The surface covered by this nanobody is a patch of strands, loops and helix on the bacterial endolytic peptidoglycan transglycosylase RlpA, where charged side chains lie among aromatic and small residues.

Target sequence: MPFARFAALAVLAVALSGCASRGGPPGEGWGTEAPSDSGPAAHEAREIGRGLASWYGEPHHGRRTANGEVFDMNTLTAAHKTLPFGTRVRVENPATGQAVVVRINDRGPFRPGRVIDLSRAAAERIGLVQAGVAPVVLYAAD

Starting nanobody: QVQLQESGGGLVQAGGSLRLSCAASGNLLRINGVGWYRQAPGKEREFVAAIYVSGYTEYADSVKGRFTISRDNAKNTVYLQMNSLKPEDTAVYYCASPSEFYWGQGTQVTVSS

Predicted structure:
């Protein structure tokens, strides 16, 4: 199989400090997100990419991922082109309003426009399974 | 276990057409659909087109307007209709899951000038 797996560049993850982390004067209520750019911390996490997500499960269940683990489609993992293995990424599906945090343990997809492939369990969490593919936004998670 | 098998490759003159088939021996829903990829000698494999279980389709820019991917659920088969073929389309064509982890063996397409 012509999978050219290369070591990913390290990407610094910015940890979320909570839903009320705003710069400057406090005053807004907890969990209120009416404006999307209400300060550096209100977005919860740094956006690290966006594009199409898809998913995989059977028949890959039980095969090894690129980092050498046994792929378990029932755990919250994903394939990414370059993020270091072990990186945690919050994957948001704007069409459903749902999000899931995954751990990168695999490589791919290797094509323009698709930025991440989720385990089936992760895809279920954000309503991706029946759609098969959907636009997502990726955020650093810690 | 799902097996993917391509067919329909061959030799065709520039400007001609071919229709490739990807037959699956298992449920396409389990692998989320089918993508087509191609690899010319000395080049890296590149994406051509995909169709997902929802019916959503994608095309590489180099084939838009010339290639059409379609699905026959009753036959568990995905087709790639290739029109207006160019010598640059010469390659081994593979079908694969959209995840790119499960691949067929490939079928040769040769476009003569």
């Amino acid at each position: 199989m012509p999978f050219a797996r290369f070591a990913a560049l390290a990407v610094l993850a910015v940890a979320l400090s909570g839903c009320a982390s705003r710069g400057g004067p406090p005053g807004e209520g907890w969990g209120t997100e009416a404006p999307s750019d209400s300060g550096p911390a209100a977005h919860e996490a740094r956006e690290i990419g966006r594009g199409l997500a898809s998913w995989y499960g059977e028949p890959h269940h039980g095969r090894r991922t690129a980092n050498g683990e046994v792929f378990d489609m029932n755990t919250l993992t994903a394939a990414h082109k370059t993020l270091p293995f072990g990186t945690r990424v919050r994957v948001e599906n704007p069409a459903t309003g749902q999000a899931v945090v995954v751990r990168i343990n695999d490589r791919g997809p290797f094509r323009p426009g698709r930025v991440i492939d989720l385990s089936r369990a992760a895809a279920e969490r954000i309503g991706l399974v029946q759609a098969g593919v959907a636009p997502v936004v990726l955020y650093a998670a810690d | 276990q799902v097996q993917l098998q391509e067919s329909g490759g061959g030799l065709v003159q520039a400007g001609g057409s071919l229709r490739l088939s990807c037959a699956a021996s298992g449920n396409l829903l389990r692998i989320n659909g089918v993508g087509w990829y191609r690899q010319a000698p000395g080049k890296e494999r590149e994406f051509v087109a995909a169709i997902y279980v929802s019916g959503y389709t994608e095309y590489a820019d180099s084939v838009k307007g010339r290639f059409t991917i379609s699905r026959d659920n009753a036959k568990n088969t995905v087709y790639l209709q290739m029109n207006s073929l160019k010598p640059e389309d010469t390659a081994v064509y593979y079908c694969a899951s959209p995840s790119e982890f499960y691949w067929g063996q490939g079928t040769q397409v040769t476009v003569s000038s």

Numbering is sequential along each chain, not by an antibody scheme. Structures and outcomes were all computed, not measured, with each effect taken from a comparison of predicted interfaces. Every design was made from and compared with the template, the best design up to that point.

## Leucine at 54

This design had leucine in place of Ser54, a CDR2 residue that rested against target Ala131 and hydrogen-bonded to its backbone. It ranked far lower, and no reliable pose emerged. Leucine was probably too bulky for so close an approach.

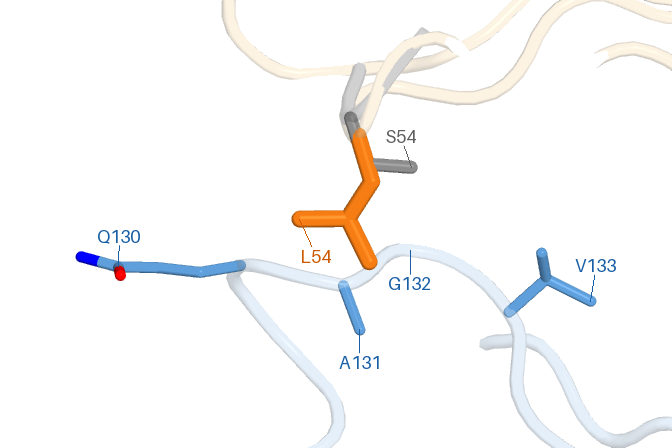
Leucine (orange) in place of Ser54 (gray), overlaid on the template's pose near target residues 130 to 133 (blue). Dashes in these pictures mark polar contacts in a single prediction; some don't hold up in repeat predictions, and the text doesn't count them.

## Leucine at 52, valine at 98

Two edits came together: leucine in place of Tyr52 (CDR2) and valine in place of Pro98 (CDR3). Both old residues hydrogen-bonded to target Arg114, the proline through its backbone, and the tyrosine also touched Gly132 and Val133. The design was a much poorer predicted binder and could not be placed confidently. Either edit could have been responsible.

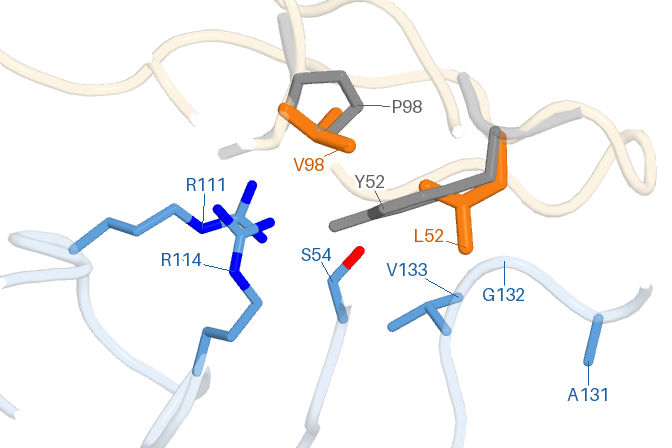
Leu52 and Val98 overlaid on the template's pose near target Arg114, Gly132 and Val133.

## Aspartate at 32, isoleucine at 98

Aspartate in place of Asn32 was paired with isoleucine in place of Pro98, whose backbone bonded to target Arg114. The CDR1 asparagine lay against target Trp55 and Gly132, hydrogen-bonding to the Gly132 backbone and to target Ser54. The pair was computed to be strongly unfavorable. The pose was uncertain, and the two effects could not be separated.

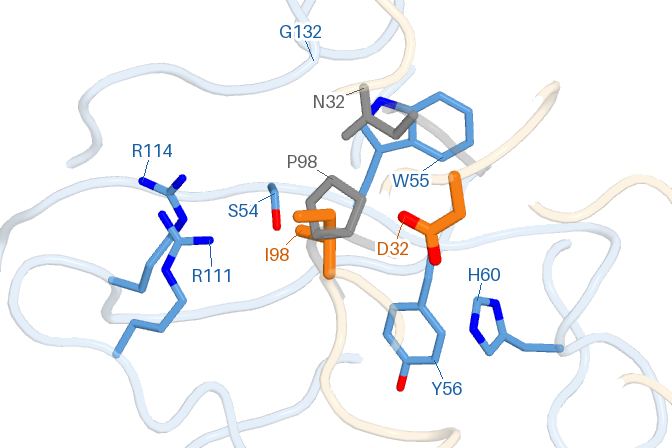
Asp32 and Ile98 with target Ser54, Trp55, Arg114 and Gly132.

## Glycine at 54

Glycine in place of binder Ser54 removed the side chain beside target Ala131. This design ranked higher and became the template. In a shifted pose, Gly54 bonded to Ala131 backbone to backbone, binder Tyr56 reached target Leu52, and binder Ser99 left target Tyr56. Together with the leucine result, this suggested little room for a side chain.

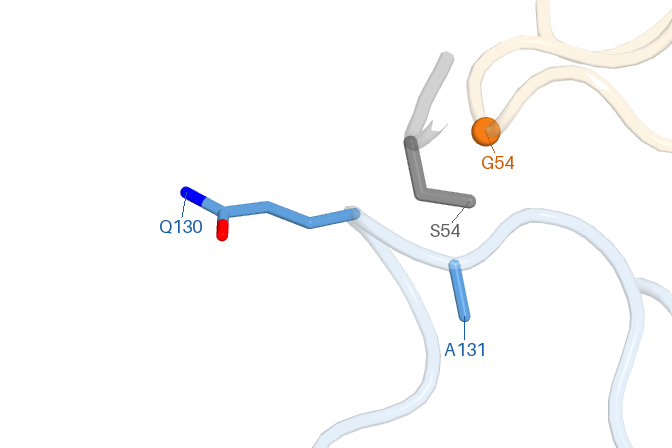
Glycine in place of Ser54 beside target Gln130 and Ala131.

## Glycine at 101

Next came glycine in place of Phe101, a CDR3 ring then touching target Ala8, His60 and Arg63. The design was inferior by the score. The binder moved, bringing its Glu100 against target Pro59, but Gly101 made no lasting contact. The ring's packing was probably missed.

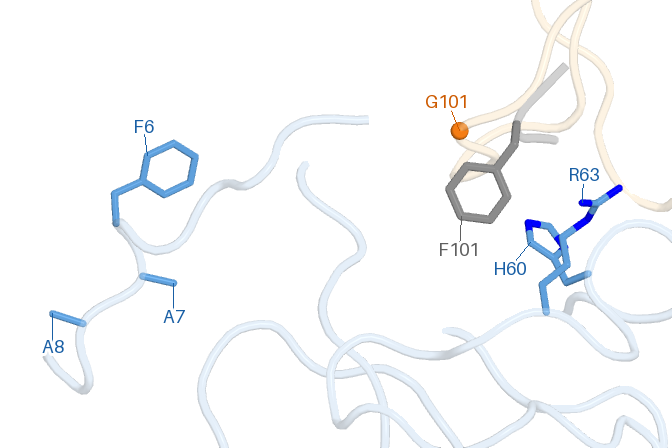
Glycine in place of Phe101 near target Ala8, His60 and Arg63.

## Lysine at 98

This design carried lysine in place of Pro98, which had no consistent contact in the current template. It was a better predicted binder and was carried forward. Lys98 lay along target Tyr56 and His60 and formed a salt bridge with Asp117. The pose shifted, bringing binder Gln1 to target Glu58 and His61, and binder Val2 to that same glutamate. Lysine seemed to supply both a nonpolar stem for the rings and a charged tip for the acid.

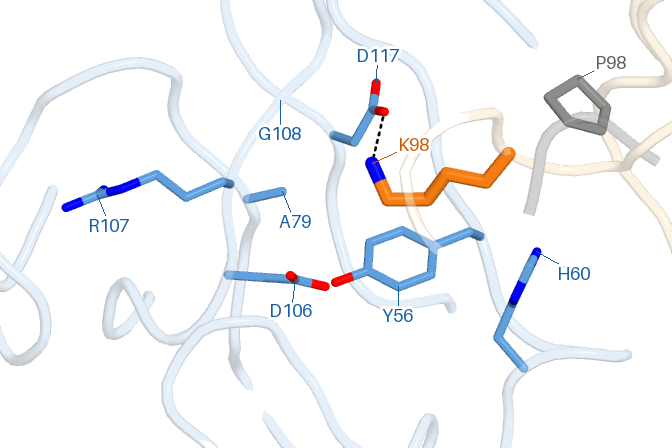
Lysine in place of Pro98 among target Tyr56, His60 and Asp117.

## Phenylalanine at 32

Phenylalanine in place of Asn32 replaced an amide that now hydrogen-bonded to the backbones of target Trp55 and Gly132. By the model, the design was far less likely to bind, and it had no dependable pose. The ring could not make those bonds and may have crowded the site.

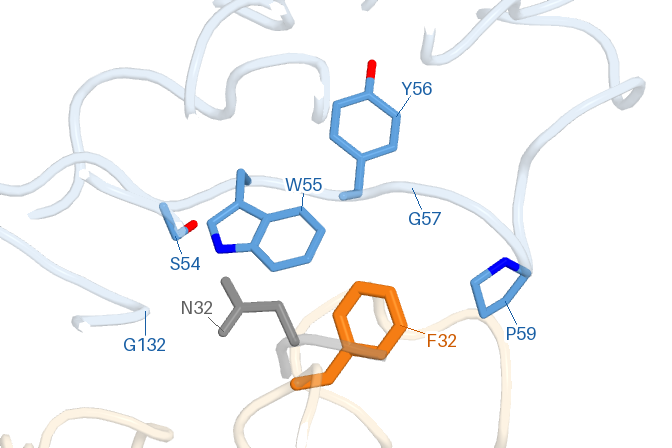
Phenylalanine in place of Asn32 near target Trp55 and Gly132.

## Serine at 54, threonine at 98

Serine in place of Gly54, which only grazed target residues 130 to 132, accompanied threonine in place of Lys98, the partner of target Tyr56, His60 and Asp117. The design ranked much lower. In a shifted pose, serine regained its bond to target Ala131, and the Thr98 backbone bonded to Arg114. Binder Gln1 left target Glu58 and Pro59. The lost salt bridge was a plausible cause, although neither edit was isolated here.

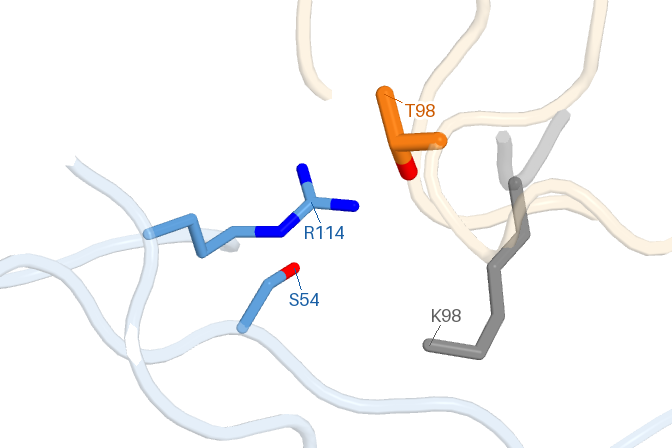
Threonine in place of Lys98 near target Ser54 and Arg114, with the template overlaid on the new pose.

## Glutamine at 30

Glutamine in place of Arg30 neutralized a CDR1 residue that formed a salt bridge with target Glu58. The edit was computed to be unfavorable. Glutamine still touched that glutamate, while binder Gln1 no longer did. Contact without the opposite charge was apparently worth less.

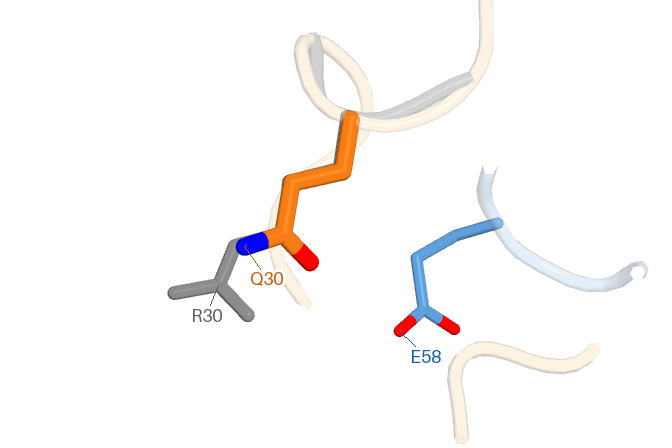
Glutamine in place of Arg30 beside target Glu58.

## Tyrosine at 97

Tyrosine in place of Ser97 enlarged a CDR3 residue nestled against target Pro59 and His60. The result was a poorer predicted binder. Tyrosine kept only the Pro59 contact, and binder Gln1 lost its hold on target Glu58 and Pro59. The ring may have been too large for this spot.

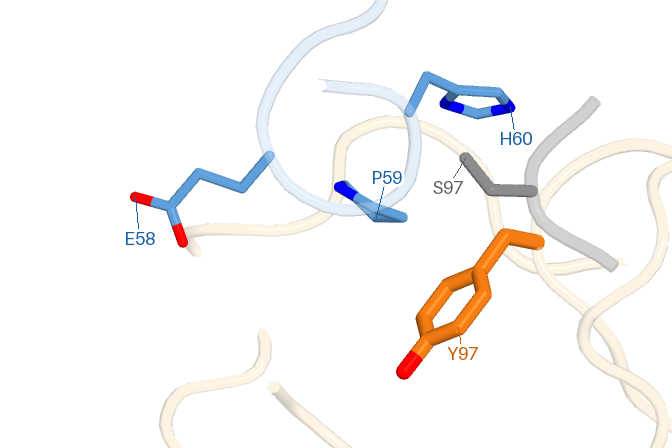
Tyrosine in place of Ser97 near target Glu58, Pro59 and His60.

## Arginine at 29, aspartate at 58

Arginine in place of Leu29, a CDR1 residue without regular target contact, came with aspartate in place of binder Glu58, which bridged from CDR2 to target Arg111 and Arg114. Superior by the score, this design became the template. Arg29 found no steady partner, Asp58 kept only the Arg111 bridge, and binder Tyr102 left target His60. These contacts did not explain the gain, and neither edit could be credited alone.

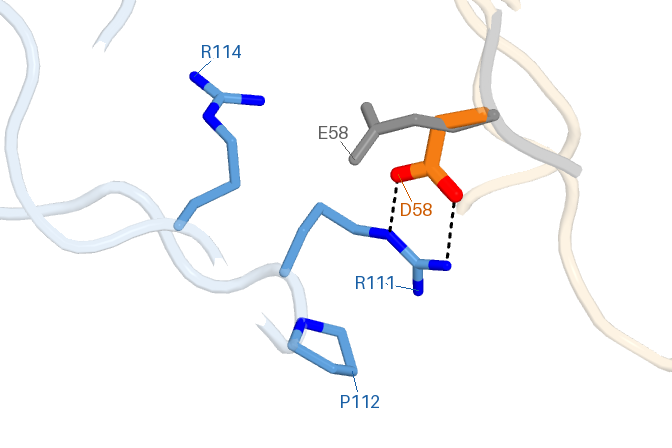
Aspartate in place of binder Glu58 near target Arg111 and Arg114.

## Tyrosine at 101

Tyrosine in place of Phe101 added a hydroxyl to the ring resting on target His60. The design ranked about the same, so the template stayed. Tyr101 traded that packing for a hydrogen bond to target Asp106, apparently an even exchange.

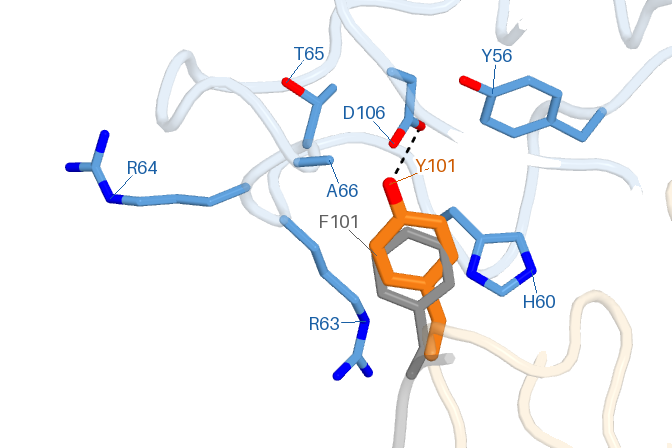
Tyrosine in place of Phe101 near target His60 and Asp106.

## Aspartate at 32

Aspartate in place of Asn32, this time alone, altered the amide bonded to the target's Trp55 and Gly132 backbone. The design ranked far lower, with no trustworthy pose. Aspartate has nearly the same shape but is charged and cannot donate side-chain hydrogen bonds, so size alone seemed insufficient.

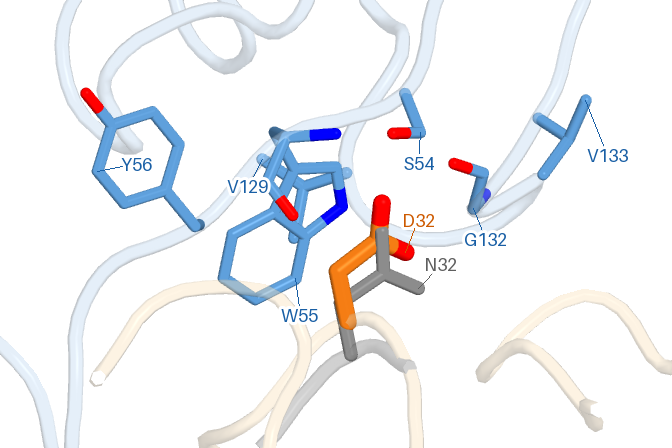
Asp32 overlaid on the template's pose near target Trp55 and Gly132.

## Threonine at 32

Threonine in place of Asn32 offered a hydroxyl to the same two target residues. This was a much poorer predicted binder, and its placement was unresolved. The shorter, branched side chain probably could not span both backbone sites.

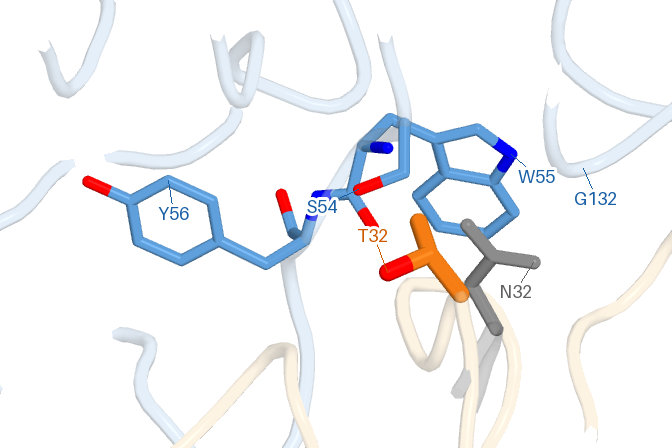
Thr32 overlaid on the template's pose near target Trp55 and Gly132.

## Alanine at 98

Alanine in place of Lys98 cut away the side chain that reached target Tyr56, His60 and Asp117. The edit was computed to be highly unfavorable. The binder shifted, the Ala98 backbone bonded to target Arg114, and binder Gln1 left target Glu58 and Pro59. New CDR2 contacts with target Arg111, Ala131 and Gly132 did not compensate, suggesting that lysine anchored the favored pose.

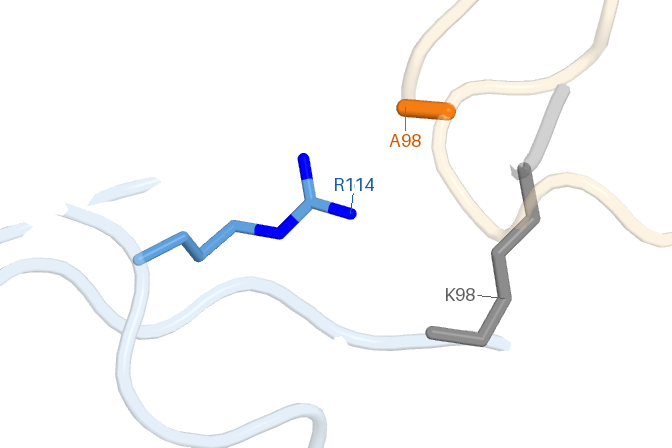
Alanine in place of Lys98 near target Arg114, with the template overlaid on the new pose.

## Leucine at 32

Leucine in place of Asn32 set a nonpolar group of similar size where the amide met target Trp55 and Gly132. The model found this design much less likely to bind and gave no convincing pose. Like the other replacements, leucine presumably failed to reproduce the amide's hydrogen bonds.

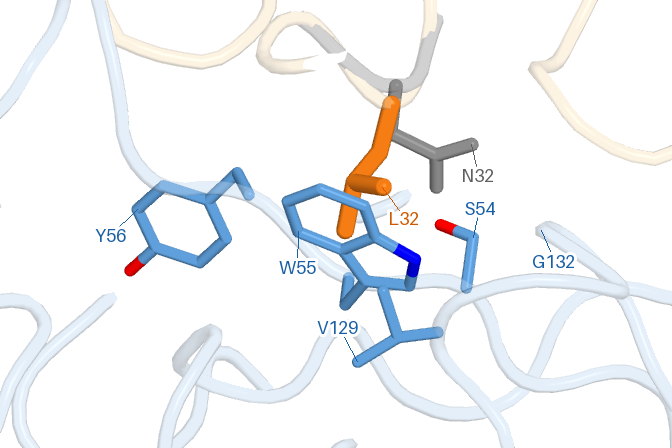
Leu32 overlaid on the template's pose near target Trp55 and Gly132.

## Arginine at 52

Arginine in place of Tyr52 replaced a ring that touched target Ser54, Arg114 and Val133 and hydrogen-bonded to Arg114. The design was markedly inferior by the score. Arg52 retained the Val133 contact but brought a positive charge close to Arg114, probably exchanging attraction for repulsion.

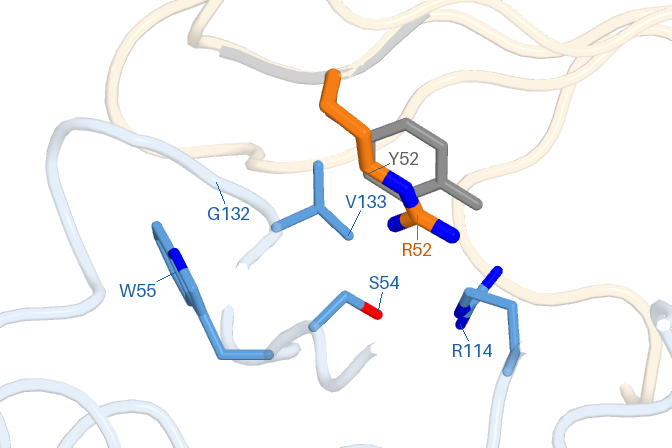
Arginine in place of Tyr52 near target Ser54, Arg114 and Val133.

## What the predictions favored

The best design carried Arg29, Gly54, Asp58 and Lys98. It ranked far higher than the start, with a confidently predicted interface.

Final nanobody: QVQLQESGGGLVQAGGSLRLSCAASGNLRRINGVGWYRQAPGKEREFVAAIYVGGYTDYADSVKGRFTISRDNAKNTVYLQMNSLKPEDTAVYYCASKSEFYWGQGTQVTVSS

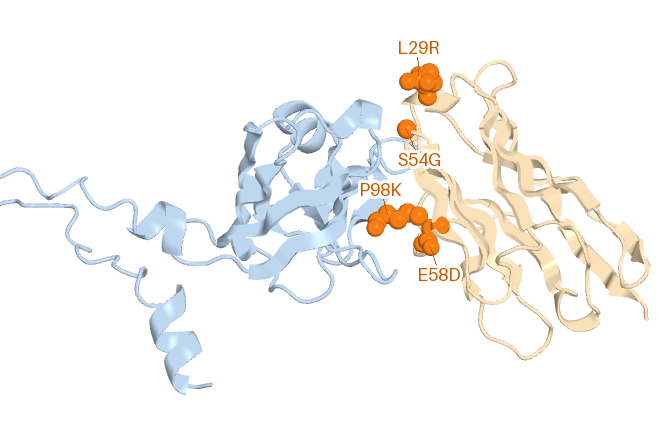
The final complex, with the target pale blue, the binder pale orange and the changed side chains as orange spheres.

The predictions favored asparagine at binder position 32, bonding to the target's Trp55 and Gly132 backbone, and lysine at 98, reaching past target Tyr56 and His60 to Asp117. They also favored arginine at 30 opposite target Glu58, tyrosine at 52 beside Arg114, and an aromatic ring at 101. Small residues suited the close approaches: glycine at 54 and serine at 97. An acid at 58 paired with target Arg111, though aspartate was tested only together with Arg29.

By the model, the edits to avoid were replacing Asn32, shortening Lys98, neutralizing Arg30, removing the ring at 101, adding bulk at 54 or 97, and placing a positive charge at 52.